# Minibinder substitutions against a YdeI/OmpD-associated family protein

A helical tryptophan sat at the center of the site on this target, a bacterial YdeI/OmpD-associated family protein. To one side lay a patch of tyrosine, isoleucine and methionine side chains, and to the other a cluster of arginines and lysines.

Target sequence: MPDFIKCALDERALMQAYLSRPAYQQNDYIGWIVRAKRPQTTEKRLLQMLEELETGGVYIKMRHPASARK

Starting 78-residue minibinder: SMTLDDLIEFIDGLINDILAHLPKMREARRILRALKREAERLKAAGGASSAERERLARRAIRAFRRDEDKVEEEEDAQ

Backbone model:
Amino acid sequence: MPDFIKCALDERALMQAYLSRPAYQQNDYIGWIVRAKRPQTTEKRLLQMLEELETGGVYIKMRHPASARK
Amino acid sequence: SMTLDDLIEFIDGLINDILAHLPKMREARRILRALKREAERLKAAGGASSAERERLARRAIRAFRRDEDKVEEEEDAQ
């Protein structure tokens, strides 16, 4: 995991929410964020992941009840 | 874990999101429709293993992400 993603998760206290996601979602998030070619796209993707983790039960803007926070 | 009903609903959601960008995401839509049919077939056959469900989910996500990258980079370049 790149340091800037780790730092962002830790700052928002979302590391446990991230680690509770299925492995395929964890891998998808990291790959998706690092594939961005522009810094503004990197930031947009990072913020989308953080928002989905904070809300819980959401993945790729879709309802994902198995990932709900509790 | 995601049930086959949950997986079908998730793939349907991805397909509907693609419709706003149809010319740029045609291949992803084709692949997602095929994966939805596979998930429906498995449900009719009595279900699928956790590993099979995860594999279908990974294929769906990969297809969606590939074409999504192209759309977002075009929007960011404006």
């Amino acid at each position: 995991m790149p340091d800037f993603i780790k730092c962002a998760l830790d700052e928002r206290a979302l590391m446990q929410a991230y680690l509770s996601r299925p492995a395929y979602q964890q891998n998808d998030y990291i790959g998706w964020i690092v594939r961005a070619k522009r810094p503004q796209t990197t930031e947009k993707r990072l913020l989308q992941m953080l928002e989905e983790l904070e809300t819980g039960g959401v993945y790729i803007k879709m309802r994902h009840p198995a990932s709900a926070r509790k | 874990s995601m049930t086959l009903d949950d997986l079908i609903e998730f793939i349907d959601g991805l397909i509907n999101d693609i419709l706003a960008h149809l010319p740029k995401m045609r291949e992803a839509r084709r692949i997602l429709r095929a994966l939805k049919r596979e998930a429906e077939r498995l449900k009719a056959a009595g279900g699928a293993s956790s590993a099979e469900r995860e594999r279908l989910a990974r294929r769906a996500i990969r297809a969606f992400r590939r074409d999504e990258d192209k759309v977002e980079e075009e929007e960011d370049a404006q």

The binder's third helix ran from target Tyr24 and Ile60, past target Trp32, to the basic cluster around target Arg35 and Arg45. Its first helix rested against the target loop carrying Tyr59, Ile60 and Met62.

Every structure and binding outcome here came from prediction, not measurement. Each candidate carried substitutions in the current lead, meaning the best binder so far, initially the starting design.

## Candidate 1: E68I/E73R

When E68I/E73R was introduced, the prediction was looser binding. Binder Glu68 had lain against target Trp32 and hydrogen-bonded to it, while binder Glu73 had touched target Lys37. The candidate had no reliable pose, so its contacts were unknown. Isoleucine cannot form that hydrogen bond, and arginine may have been repelled by the basic cluster.

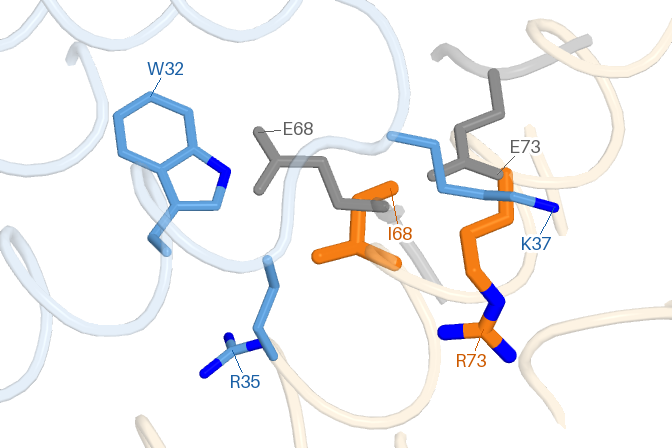
E68I/E73R near target Trp32, Arg35 and Lys37, with old side chains gray, new ones orange and target residues blue. The close-ups each come from a single predicted structure, whose polar contacts are dashed; the text follows the consensus of the predictions, so the two can differ.

## Candidate 2: F10I/R65Y

F10I/R65Y, placed in the current lead, seemed unfavorable to predicted binding. In the first helix, binder Phe10 had covered target Tyr59 and Met62. In the third, binder Arg65 had formed a salt bridge with target Asp28 and lain along target Trp32 and Ile60. The candidate could not be placed with confidence; losing either the phenyl ring or the charge may have been responsible.

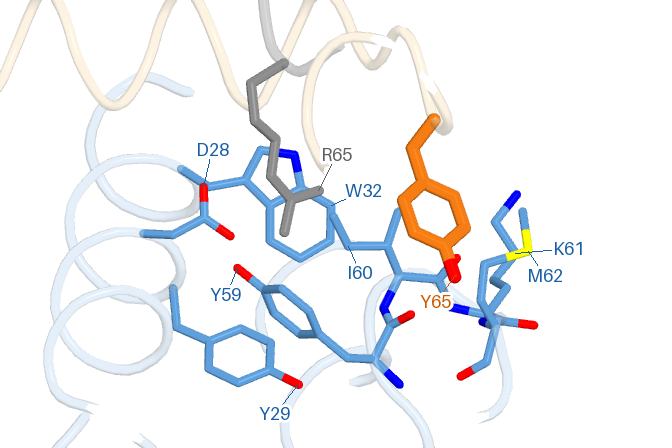
R65Y, overlaid on the earlier design's pose, near target Asp28, Trp32 and Ile60.

## Candidate 3: F10Y/R65K/A77L

The F10Y/R65K/A77L candidate was predicted to bind less tightly than the current lead. Tyrosine added a hydroxyl to the ring that had met target Tyr59 and Met62, and lysine kept the charge of binder Arg65 without its flat guanidinium group. Binder Ala77, near the C-terminus, had only grazed target Arg38. No dependable pose emerged, and the effects could not be separated.

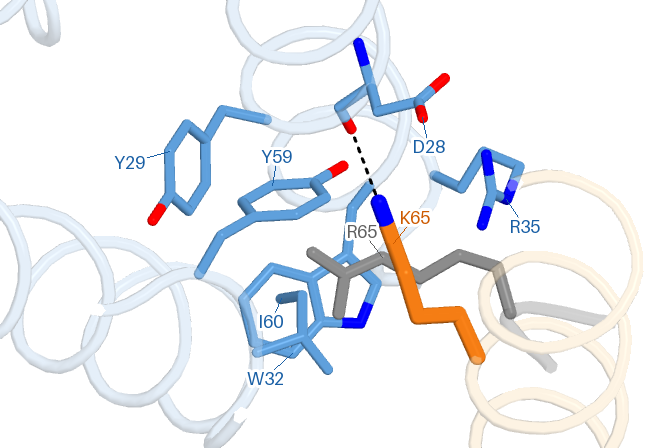
R65K beside target Asp28, Trp32 and Ile60.

## Candidate 4: L14F/R65E/A77G

With L14F/R65E/A77G, the modelled interaction was undermined. Binder Leu14 had fitted against target Ile60 and Met62, where phenylalanine may have been too bulky. Glutamate at binder position 65 probably faced a like charge in target Asp28, and glycine could have frayed the helix end. The new binding geometry was uncertain.

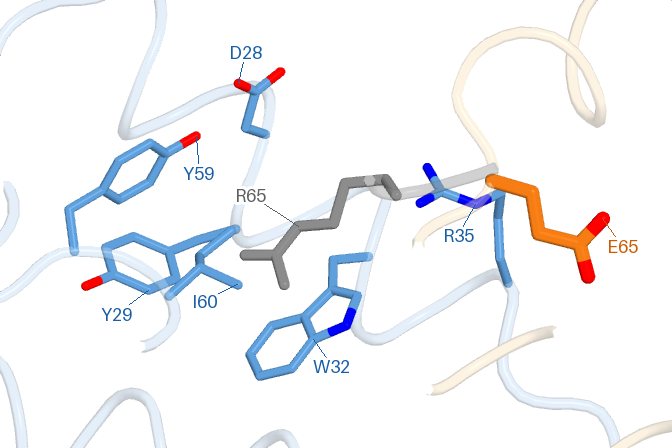
R65E beside target Asp28, Trp32 and Arg35.

## Candidate 5: I61E/F64T

Introducing I61E/F64T gave looser predicted binding. Binder Ile61 had nestled among target Tyr24, Asp28, Tyr59 and Ile60, with binder Phe64 also covering that isoleucine. Although no trustworthy pose was available, a carboxylate and a small polar side chain seemed poor partners for this largely hydrophobic patch.

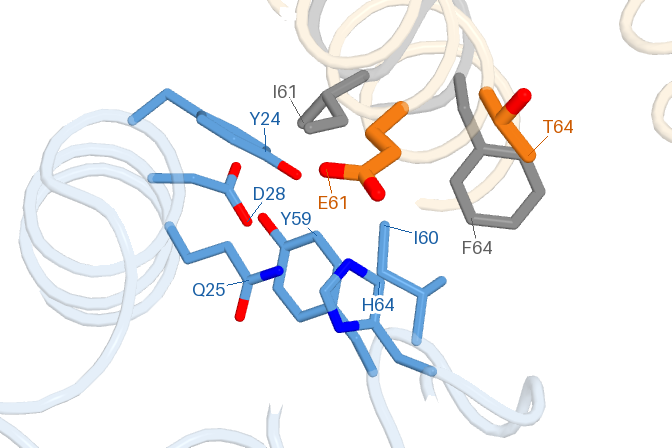
I61E/F64T, overlaid on the earlier design's pose, near target Tyr24, Asp28, Tyr59 and Ile60.

## Candidate 6: R58K/R65Q

In the current lead, R58K/R65Q appeared unfavorable to computed binding. Binder Arg58 had leaned on target Tyr24, and binder Arg65 had paired with target Asp28. The new contacts were unresolved, but neutral glutamine could not have kept that salt bridge. Every replacement of Arg65 had fared worse, suggesting that both its shape and charge mattered, though none was tested alone.

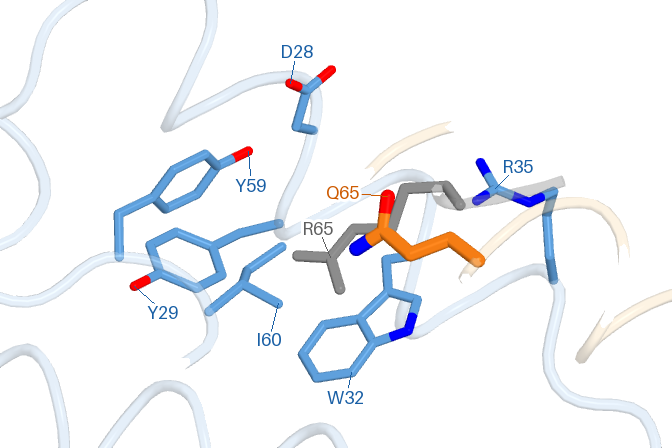
R65Q beside target Asp28, Trp32 and Ile60.

## Candidate 7: A57V/D69E

The A57V/D69E candidate was predicted to bind far more tightly than the current lead, and replaced it. Binder Val57 met target Tyr24 as alanine had, but offered more nonpolar surface. Binder Asp69 had formed salt bridges with target Arg35 and Arg45; the longer glutamate kept the Arg35 bridge and lay against target Trp32 and Arg45.

Binder Glu72 and Glu73 also settled against target Thr41, while some packing elsewhere lapsed, including that of binder Ile61 with target Ile60. Fuller coverage of the tyrosine was a plausible source of the gain, but neither substitution was isolated.

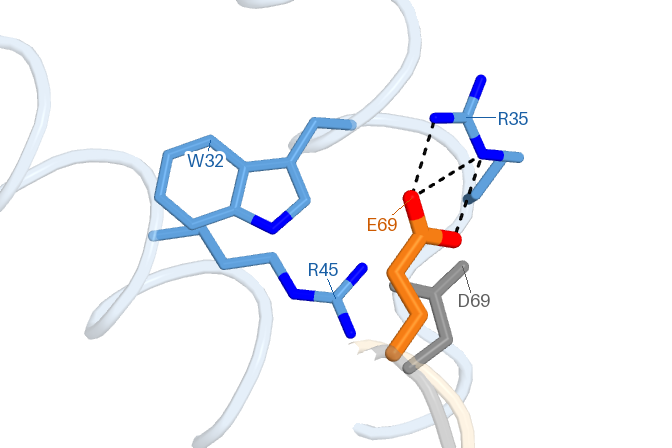
D69E among target Trp32, Arg35 and Arg45.

## Candidate 8: E54L/V57F/E72W

Owing to E54L/V57F/E72W, the predicted interaction was severely undermined. Binder Glu54 had only skimmed target Tyr24, binder Val57 had sat against it, and binder Glu72 had formed salt bridges with target Lys44 and Arg45. No credible pose was found. Phenylalanine may have crowded the tyrosine, and tryptophan removed a charge suited to the basic cluster.

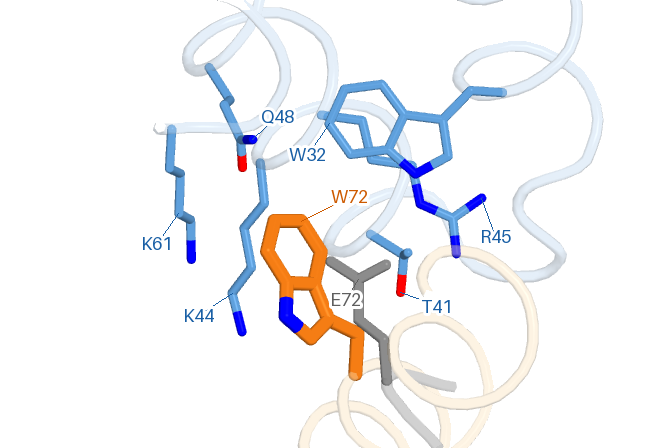
E72W near target Thr41, Lys44 and Arg45.

## Candidate 9: E69A/E73L

When E69A/E73L was introduced, the prediction was much looser binding. Binder Glu69 had paired with target Arg35. Binder Glu73 had paired with target Arg38 and Arg45 and hydrogen-bonded to the backbone of target Lys37. Neither nonpolar replacement held a lasting contact, and a new salt bridge from binder Glu9 to target Arg63 evidently did not compensate. The basic cluster seemed to need acidic partners.

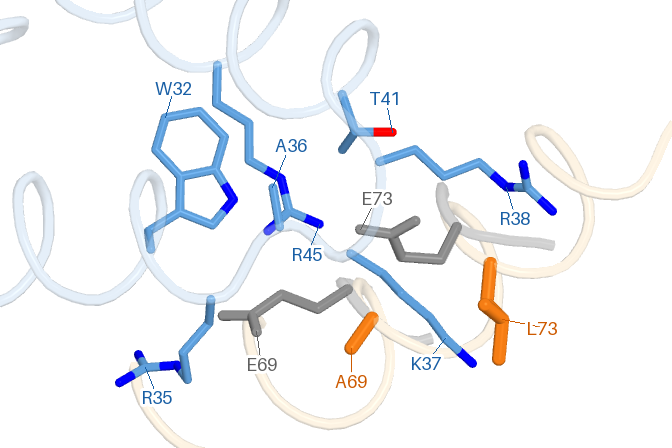
E69A/E73L near target Arg35, Lys37, Arg38 and Arg45.

## Candidate 10: E69D/A77S

E69D/A77S, placed in the current lead, seemed unfavorable to predicted binding. Binder Asp69 again bridged target Arg35 and Arg45 but no longer reached target Trp32, and binder Glu73 lost its hydrogen bond to target Lys37. Serine gave up the faint contact of binder Ala77 with target Arg38 and Gln40, and its lower helix propensity may also have counted.

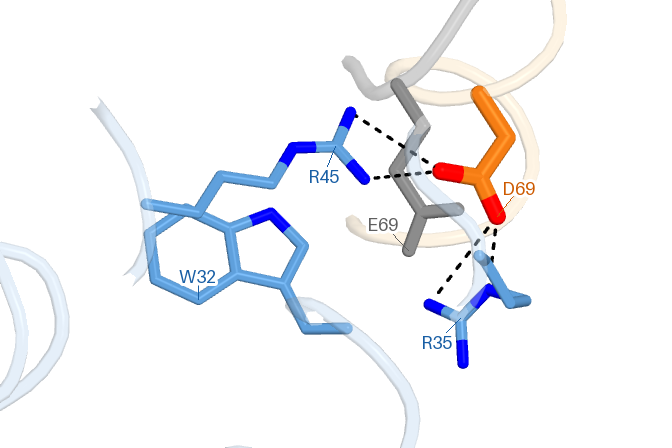
E69D among target Trp32, Arg35 and Arg45.

## Candidate 11: E54R/A77S

The E54R/A77S candidate was expected to bind less tightly than the current lead. Binder Arg54 lost glutamate's marginal contact with target Tyr24, while binder Ser77 just brushed target Arg38. Farther away, binder Met2 and Asp17 parted from target His64 and Met62, respectively. The local contacts explained little, though A77S, shared with the previous candidate, was a possible cause.

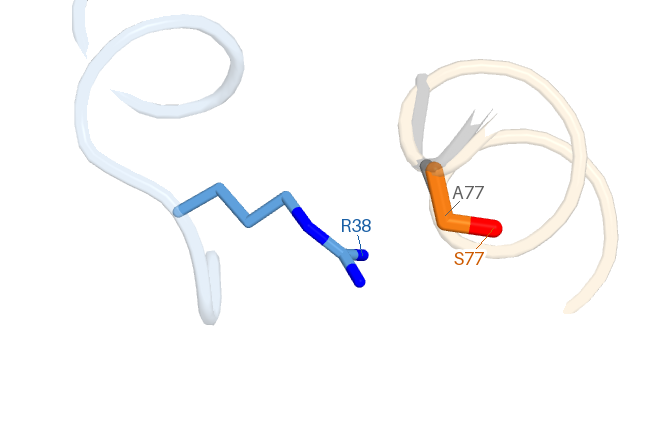
A77S beside target Arg38.

## Candidate 12: R66E/E69D

With R66E/E69D, the modelled interaction was reinforced, and this candidate became the current lead. Binder position 66 made no persistent target contact as either residue. Binder Asp69 bridged target Arg35 and Arg45, and binder Glu68 regained its hydrogen bond to target Trp32, although binder Glu72 let go of target Lys44.

Because E69D had fared worse alongside A77S, the difference apparently lay in the accompanying substitution. R66E may have helped by making the helix more negative near a basic surface.

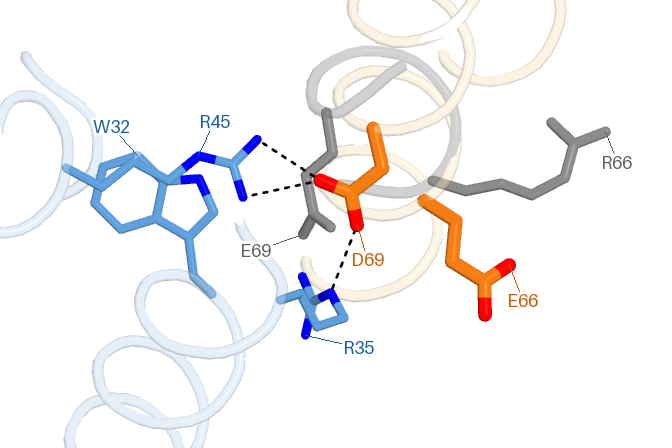
R66E/E69D with target Trp32, Arg35 and Arg45.

## Candidate 13: D17Y/R41A/E73D

Introducing D17Y/R41A/E73D gave tighter predicted binding, and all three substitutions were carried forward. Binder Asp17 had lacked a stable contact in the preceding lead, whereas tyrosine reached target Lys61 and Met62. Binder position 41, in the second helix, stayed out of the interface, and binder Asp73 kept glutamate's packing and salt bridge with target Lys37. An aromatic ring against the loop's long side chains was the most visible explanation, but it was not tested separately.

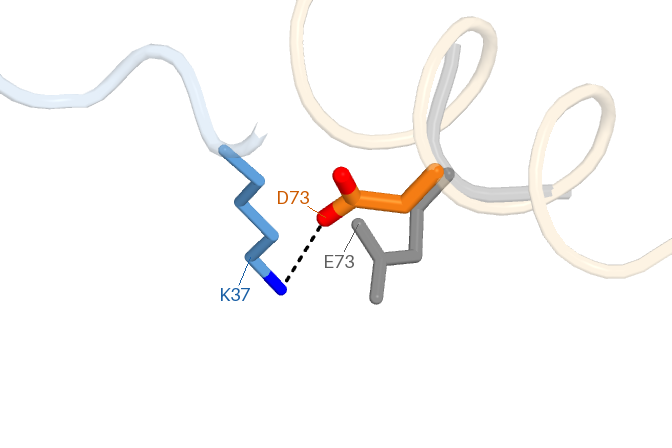
E73D beside target Lys37.

## Candidate 14: F10P/V57K/D73G

In the current lead, F10P/V57K/D73G appeared strongly unfavorable to computed binding. Binder Phe10 had engaged target Tyr59 and Met62, binder Val57 had met target Tyr24, and binder Asp73 had paired with target Lys37. The candidate's placement was uncertain. Proline and glycine probably destabilized their helices while removing useful side chains, and lysine put a charge at a nonpolar contact.

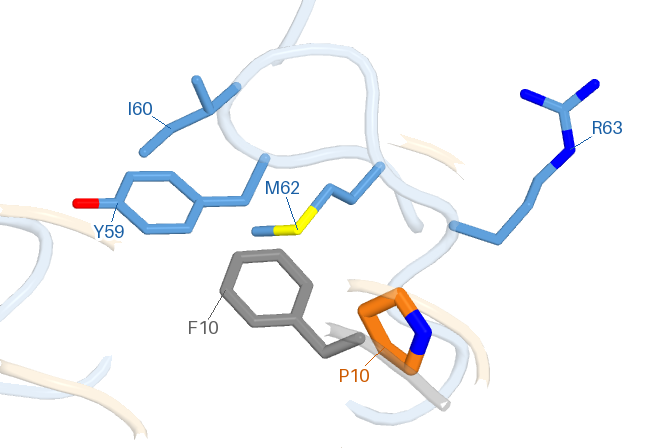
F10P near target Tyr59, Ile60 and Met62.

## Candidate 15: F10R/I61M/D76Y

The F10R/I61M/D76Y candidate was predicted to bind far less tightly than the current lead. Binder Phe10 and Ile61 had shared the patch around target Tyr59, and binder Asp76 had formed a salt bridge with target Arg38. With no reliable pose, the possible costs were a charge in the hydrophobic patch, a flexible chain replacing a branched one, and the missing acid.

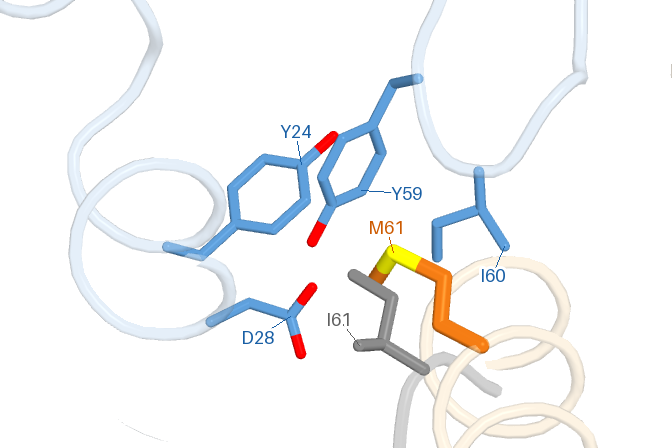
I61M among target Tyr24, Asp28, Tyr59 and Ile60.

## Candidate 16: D69Y/E72Y

Owing to D69Y/E72Y, the predicted interaction was undermined. Binder Asp69 had bridged target Arg35 and Arg45, with binder Glu72 also pairing with the latter. Binder Tyr69 merely rested on target Arg35, binder Tyr72 found no regular partner, and binder Asp76 lost its salt bridge to target Arg38. Aromatic bulk apparently could not stand in for charge here.

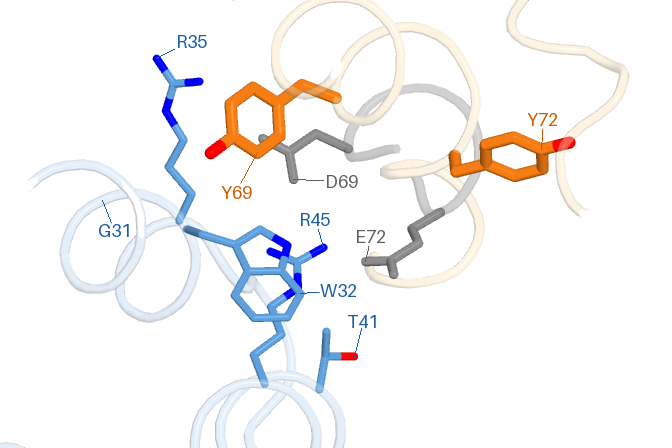
D69Y/E72Y near target Trp32, Arg35, Thr41 and Arg45.

## Candidate 17: I61Y/F64H/E68A

When I61Y/F64H/E68A was introduced, the prediction was much looser binding. Binder Ile61 and Phe64 had covered target Ile60, and binder Glu68 had hydrogen-bonded to target Trp32. The new complex could not be modelled confidently. Tyrosine may have been too large and histidine too polar, while alanine had no side-chain hydrogen bond to offer.

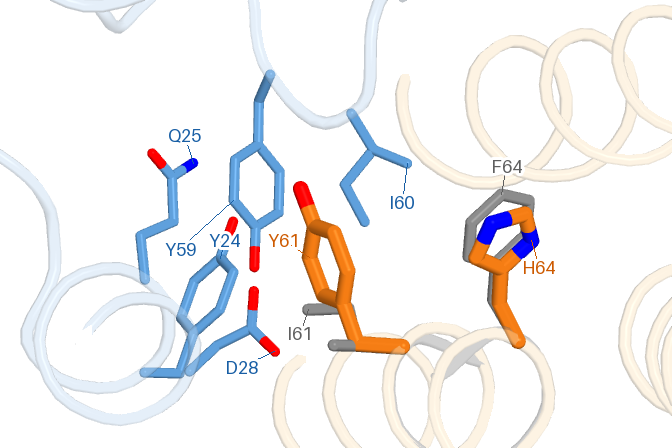
I61Y/F64H, overlaid on the earlier design's pose, near target Tyr24, Asp28, Tyr59 and Ile60.

## The final design: D17Y/R41A/A57V/R66E/E73D

Candidate 13 was the best design overall, with a confidently modelled interface and far better predicted binding than the start. Binder position 69 had returned to its original aspartate.

Final sequence: SMTLDDLIEFIDGLINYILAHLPKMREARRILRALKREAEALKAAGGASSAERERLVRRAIRAFREDEDKVEDEEDAQ

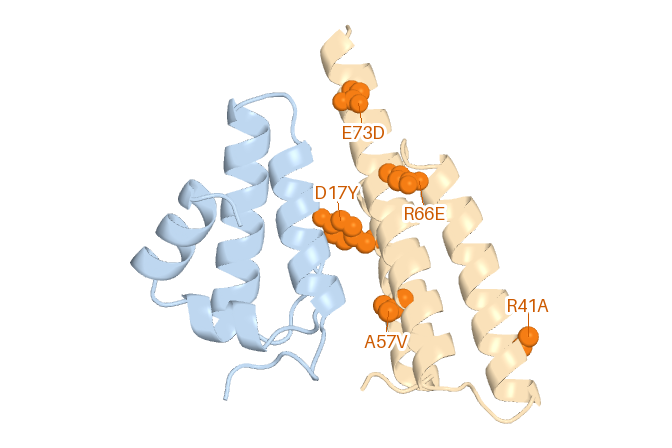
The whole final complex, with the target pale blue, the binder pale orange and the side chains changed from the start as orange spheres.

At the target's hydrophobic patch, the predictions favored compact branched side chains at binder positions 57 and 61, supported by binder Phe10, Leu14 and Phe64, with binder Tyr17 extending over target Lys61 and Met62. At the center, they favored keeping binder Arg65 opposite target Asp28 and binder Glu68 against target Trp32. Facing the target's Arg35, Lys37, Arg38 and Arg45, they favored acids at binder positions 69, 72, 73 and 76; both aspartate and glutamate appeared in leads at 69 and 73.

Since substitutions always came in groups, these preferences were inferences. The predictions favored designs that avoided charged or oversized replacements in the hydrophobic patch, the loss of binder Arg65, helix-weakening residues, and neutral or positive side chains in place of the acids facing the basic cluster.